# A minibinder against the Protein NO VEIN C-terminal domain-containing protein

The target, from Caulobacter sp. HMWF025, possibly one domain of the protein: MLTAFAPRWTYAETVVEAVERQLIARPALFAAAVRPAALFAPEGFALPVESPPPVFDPRQVEPGPAAGRLIARFDPAVRDAADRFLVETGLAAVLALEQHRLRHHGRPDLAARVRPTGAGDAAGCDLLSPATDGSVQRIAVKTTTGGPATPFALTDAEQALWTDRPDVFRLYRLYDLGRDLRFYRLRPPQPL

The starting binder, 84 residues long: SMSEEELKEFLEEFEEALEELLEEAKEIYLEAIKHMPDPEERKEFIDEIIDIVMLFVYIVLGPYKEKKNALEMVSEFYRWLKNQ

The site includes a target helix running from R8 to L23, nonpolar residues such as L29, L70, I71 and F85, and a loop bearing L177 to D180. The binder meets it with three helices: helix 2 supplies much of the nonpolar packing, while salt bridges reach target R8, R21, R26, R179 and D180. All structures and binding effects here are computed predictions, not laboratory measurements.

Each variant is made from the incumbent, the best design so far.

## Around target R26, Y11 and R179

Problem: Binder E13 forms a salt bridge with target R26, and binder E24 pairs with target R21 while resting on A18. Is E13→N with E24→S a predicted gain, a loss, or neutral for binding?

Solution: Neutral, so the starting design stays. N13 hydrogen-bonds to target R26, and S24 only grazes target A18. Binder E16 takes over the salt bridge to R26, which may offset the lost pairs.

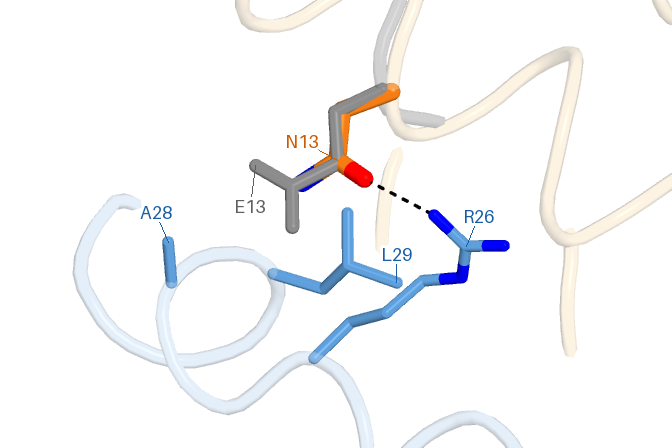
E13→N beside target R26, A28 and L29, with the old side chain gray, the new one orange and target residues blue. Only one of the repeated predictions is pictured each time, with dashes for its possible hydrogen bonds; a bond that most other predictions lack is treated as absent in the text.

Problem: Binder A32 lies against target Y11, and binder Y78 against target R179. Would you expect A32→I with Y78→E to help the binder engage?

Solution: No, the pair should hinder engagement. The variant cannot be placed reliably on the target, so contacts offer no explanation and neither change can be blamed alone.

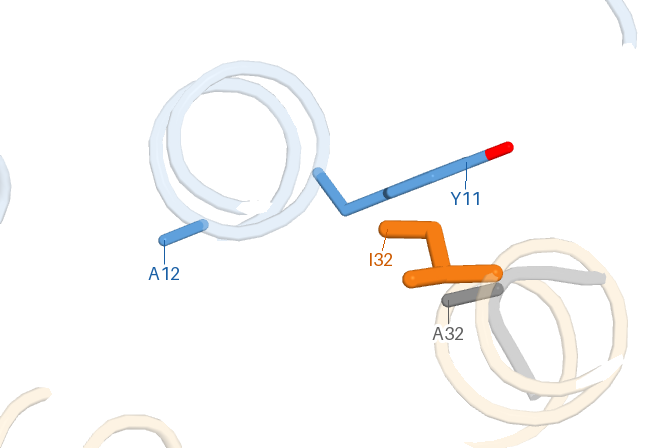
A32→I near target Y11 and A12, with the variant laid onto the earlier pose.

Problem: Binder F45, in helix 2, nestles against target R8, Y11 and A12. Does predicted binding rise after F45→Q?

Solution: No, it falls. Q45 hardly reaches target Y11 and A12. A flexible, polar amide probably cannot cover this patch as the aromatic ring does.

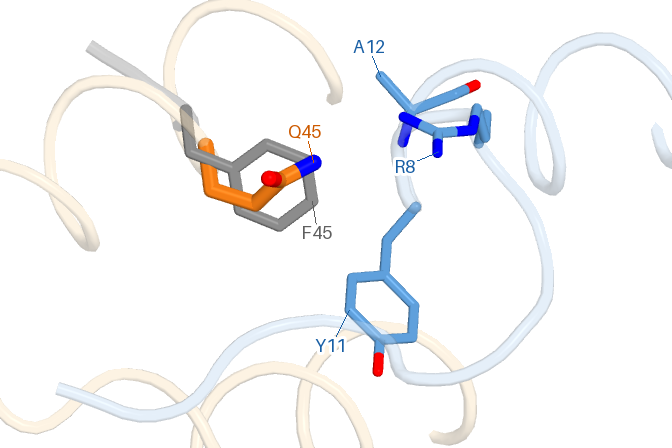
F45→Q beside target R8, Y11 and A12.

## The start of helix 3 and the face of helix 1

Problem: Binder K67, at the start of helix 3, leans on target F85. Does K67→P make the modelled binder stickier?

Solution: Yes, it is predicted to be stickier, and this variant becomes the incumbent. P67 holds no lasting target contact. Binder E44 gains a salt bridge to target R8, while a hydrogen bond to target R179 and packing on L177 disappear. These contacts do not clearly explain the gain; proline may stiffen the entry into the helix.

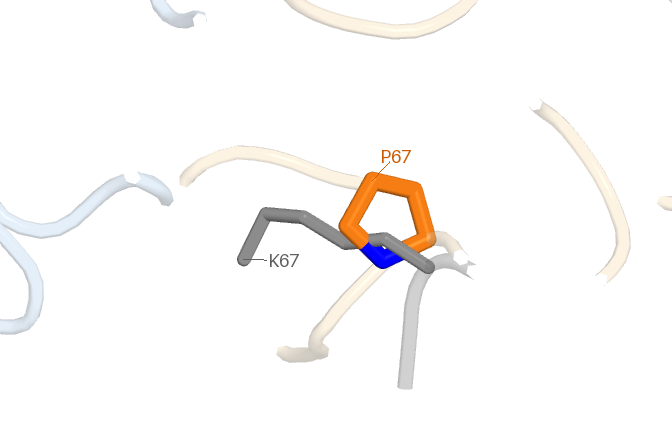
K67→P, with the old binder laid onto the new pose and no target residue near enough to draw.

Problem: Binder A32, in helix 1, sets its methyl group against target Y11. Would you label A32→L a gain, a loss, or neutral for computed binding?

Solution: A loss. L32 still meets Y11, but binder M36 and F45 both leave target R8. The larger side chain may hold the neighbouring surfaces apart.

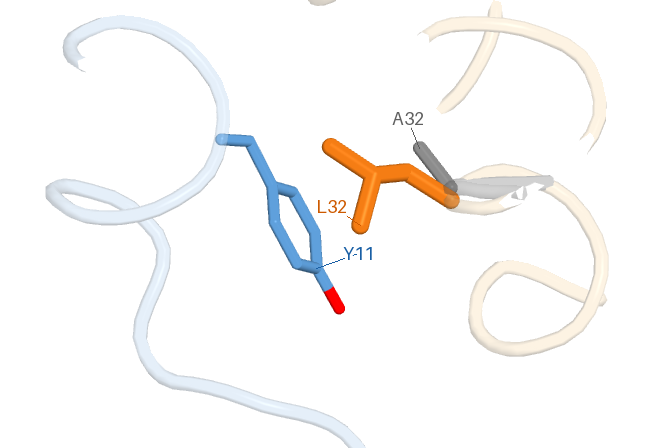
A32→L beside target Y11, with the old binder laid onto the new pose.

Problem: A32→N puts a polar amide at the same contact with target Y11. Would you expect it to help engagement?

Solution: No, it should hinder it. N32 only brushes Y11. Binder M36 gains contact with that ring, but binder I28 loses it, and M36 and F45 again leave target R8. Extra size seems a problem whether polar or nonpolar.

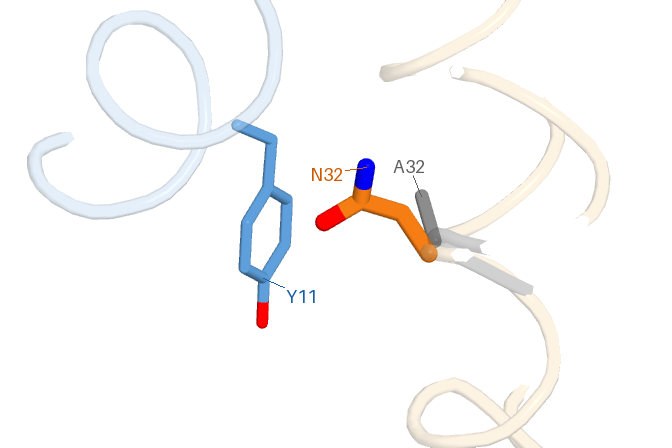
A32→N beside target Y11, with the old binder laid onto the new pose.

Problem: Binder A17, also in helix 1, sits against target Q22 and R26. Does modelled binding rise after A17→H?

Solution: No, it falls. H17 hydrogen-bonds to target Q22 and touches R26 and L29, but the pose shifts and binder E20 loses its salt bridge to R26. The ring probably displaces a good arrangement, and contacts gained at target L177 and R179 seem not to compensate.

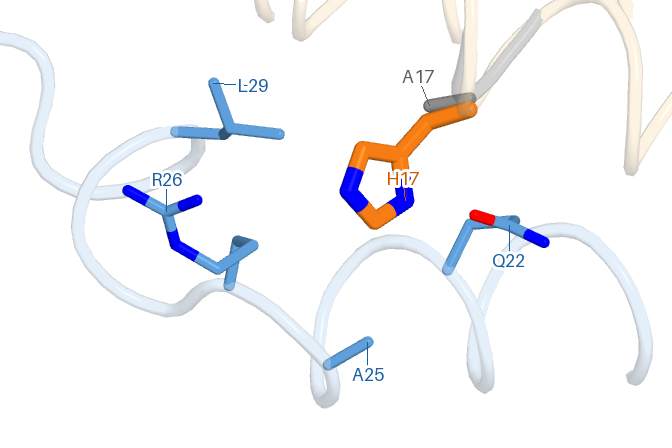
A17→H among target Q22, A25, R26 and L29, with the old binder laid onto the new pose.

Problem: A32→W replaces the binder's methyl group beside target Y11 with an indole. Is this binder predicted to be stickier?

Solution: No, far less sticky in the prediction. No dependable pose emerges, so there are no contacts to read. Together with leucine and asparagine, tryptophan suggests that this spot has room for little beyond alanine.

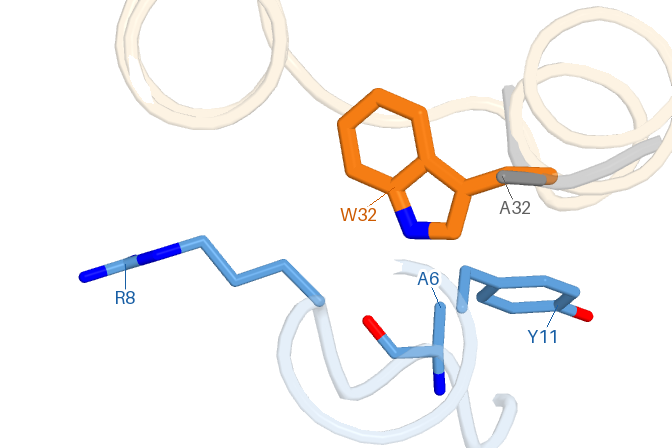
A32→W near target A6, R8 and Y11, with the variant laid onto the earlier pose.

## Helix 2 and its neighbours

Problem: Binder Y58, in helix 2, touches target T150 and P151 in the incumbent, though in the starting design it meets target A82, F85, L86 and T145. Is Y58→M a predicted gain, a loss, or neutral?

Solution: A large gain, and M58 joins P67 in the incumbent. The pose shifts, with M58 settling against target A82, F85, L86 and T145 and new contacts forming at target A4, L29 and R35. Flexible methionine probably fits this mostly nonpolar patch better than a rigid ring with a hydroxyl.

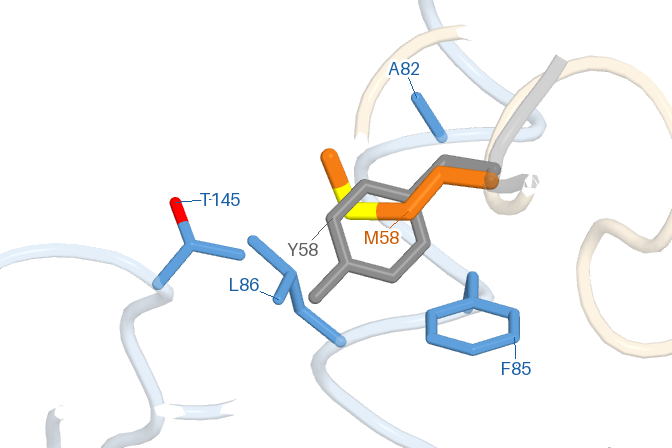
Y58→M among target A82, F85, L86 and T145, with the old binder laid onto the new pose.

Problem: Binder H35, at the end of helix 1, rests on target A4 and hydrogen-bonds to its backbone. Would you expect H35→I to help engagement?

Solution: No, predicted engagement seems unaffected, and H35 stays. I35 lies against target Y11 instead. That nonpolar contact may balance the loss of the hydrogen bond and of some contacts elsewhere.

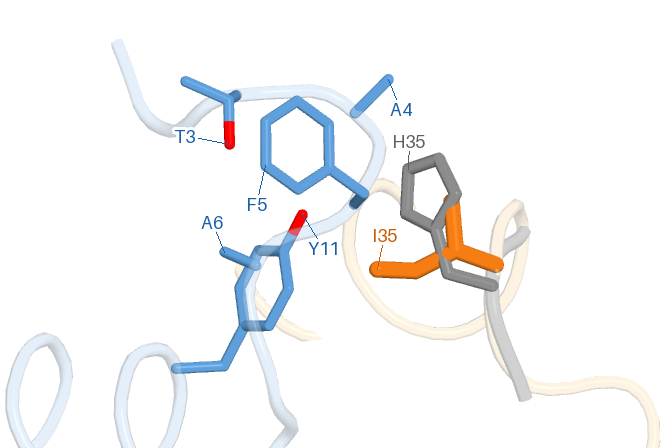
H35→I near target T3, A4, F5, A6 and Y11.

Problem: In helix 2, binder I49 skims target V15, and binder L55 presses on target L70 and I71. Does computed binding rise after I49→S with L55→I?

Solution: Yes, it rises, and both changes enter the incumbent. S49 still only skims V15, while I55 keeps leucine's partners and adds target A67. Binder E48 gains a hydrogen bond to the backbone of A67. Isoleucine's branching may suit this surface, but no variant separates the two changes.

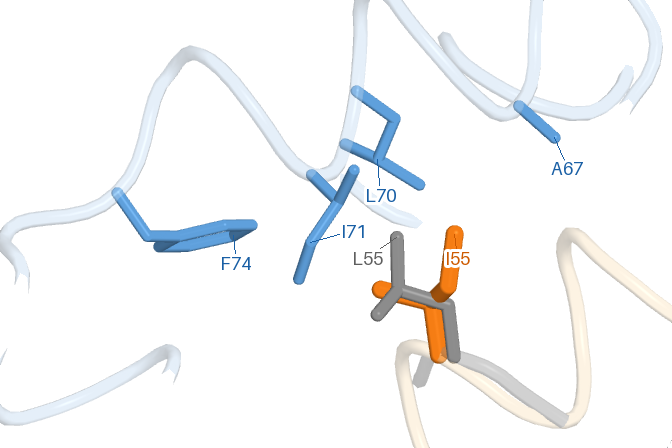
L55→I against target A67, L70, I71 and F74.

Problem: Binder L71, in helix 3, contacts target F45 and L177. Does L71→R make the modelled binder stickier?

Solution: No, it is predicted to be far less sticky. R71 keeps target F45 but loses L177. The likely cost is placing a charge, which prefers water, between nonpolar side chains.

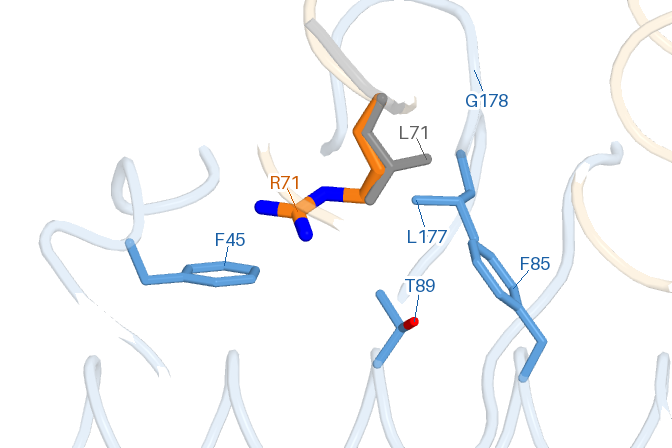
L71→R among target F45, F85, T89, L177 and G178.

## The loop after helix 2 and the length of helix 1

Problem: Binder H35 touches target A4 and Y11 and hydrogen-bonds to the A4 backbone, while binder P63, in the loop, rests on target A81, R84 and E88. Is H35→M with P63→R a gain, a loss, or neutral for predicted binding?

Solution: A loss. M35 scarcely meets A4, and R63 turns to hydrogen-bond with the backbone of target F30 and A31. Nearby, binder V60 and Y64 lose packing on target L29 and R35, respectively. Removing proline may loosen the loop, although either change could be responsible.

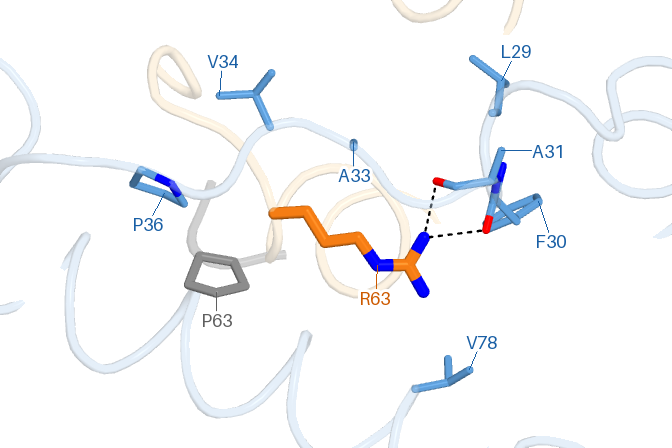
P63→R near target L29, F30, A31, A33, V34, P36 and V78, with the old binder laid onto the new pose.

Problem: Binder E31, in helix 1, makes glancing contact with target Y11. Would you expect E31→Q to help the binder engage?

Solution: No, modelled engagement seems unaffected, and E31 stays. Q31 touches Y11 just as lightly, which suggests that the charge matters little here.

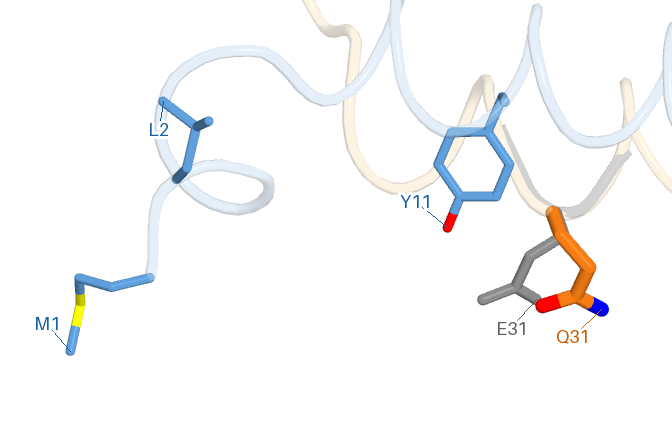
E31→Q near target M1, L2 and Y11.

Problem: Binder E20, in helix 1, hydrogen-bonds to target Q22 and forms a salt bridge with target R26. Does predicted binding rise after E20→D?

Solution: No, it stays flat, and the incumbent stands. The shorter D20 keeps the salt bridge but loses Q22. Binder E13 gives up its bridge to R26, while binder E48 gains one to target R8, so the exchanges may roughly cancel.

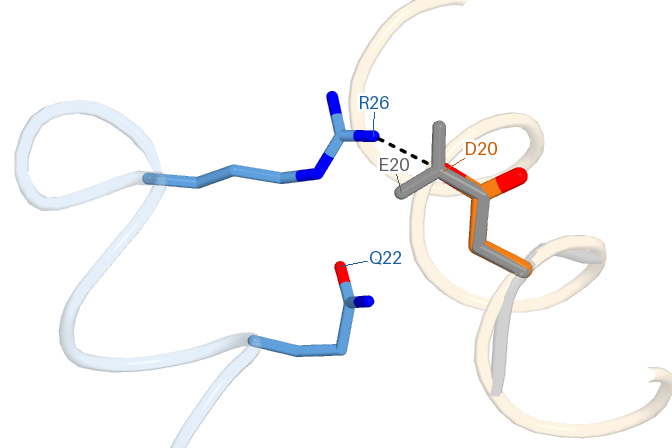
E20→D beside target Q22 and R26.

Problem: Binder E66, in the loop, just brushes target A41. Is reversing its charge with E66→R expected to make the binder stickier?

Solution: No, it is predicted to be about equally sticky, and E66 stays. R66 finds no consistent partner on the target, so this side chain probably faces mostly water.

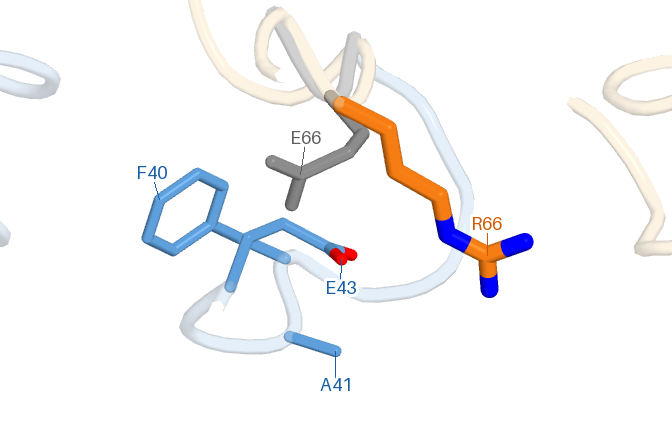
E66→R near target F40, A41 and E43.

Problem: Binder L7, early in helix 1, lies on target A37. Would you label L7→V a gain, a loss, or neutral for computed binding?

Solution: Neutral, so L7 stays. V7 still reaches A37, although binder L71 loses contact with target F45. A smaller nonpolar side chain appears sufficient here.

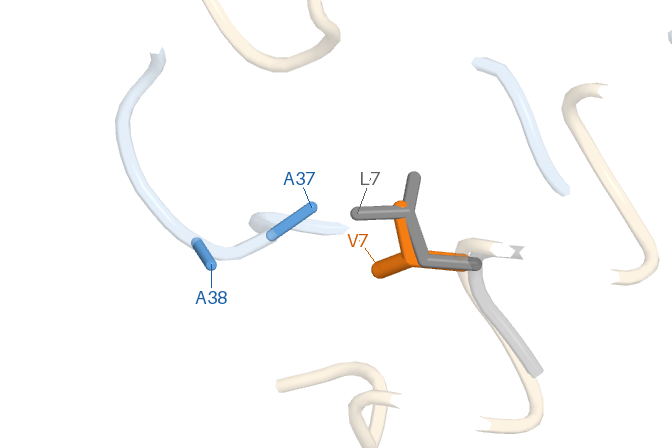
L7→V beside target A37 and A38.

Problem: In helix 1, binder F14 covers target L29, and binder E16 lightly touches target R26. Would you expect F14→N with E16→A to help engagement?

Solution: No, the pair should hinder it severely. N14 still meets L29, and A16 has no stable target contact. Binder M2, F10 and E13 lose their packing on target R35, A32 and L29, respectively. Losing the aromatic ring plausibly unsettles this end of the helix, but neither change is tested alone.

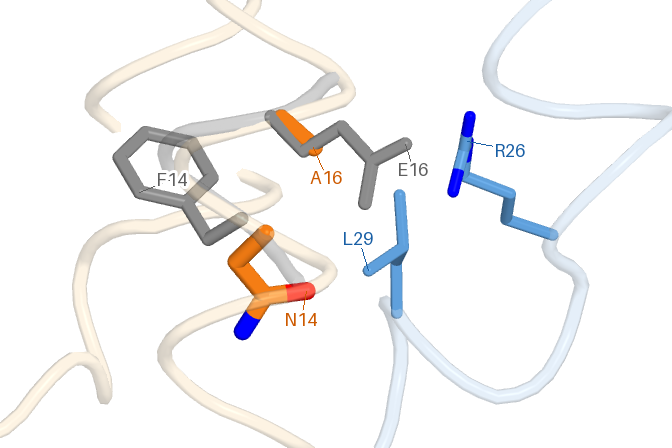
F14→N and E16→A beside target R26 and L29.

## The whole interface

The best design carries K67→P, Y58→M, I49→S and L55→I. It is predicted to bind far better than the start, and its interface is modelled with confidence.

Its sequence: SMSEEELKEFLEEFEEALEELLEEAKEIYLEAIKHMPDPEERKEFIDESIDIVMIFVMIVLGPYKEPKNALEMVSEFYRWLKNQ

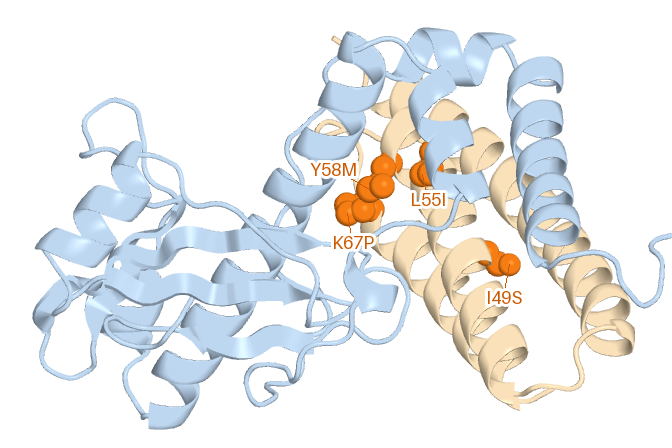
The final complex, with the target pale blue, the binder pale orange and side chains that differ from the start as orange spheres.

The predictions favor a nonpolar face on binder helix 2, where I52, M54, I55, F56, M58 and I59 carry much of the packing. Flexible methionine is preferred to tyrosine at binder position 58, against target A82, F85 and L86, and I55 is favored in combination with S49. Proline suits binder position 67 and, in the final complex, touches target F40 and F85.

Around that core, the predictions favor an aromatic ring at binder position 45, leucine at 71, and small alanines at 17 and 32, where the target helix comes close. Acidic binder residues pair with target R8, R21, R26 and R179, though some of these pairs can be traded with little predicted effect. Binder positions 7, 31 and 66 tolerate the changes tried, and 35 accepts isoleucine.

They argue against added bulk at binder positions 17 and 32, a polar amide at 45 and a positive charge at 71. Keeping binder F14, P63 and Y78 also looks prudent, although the evidence for each comes only from paired changes.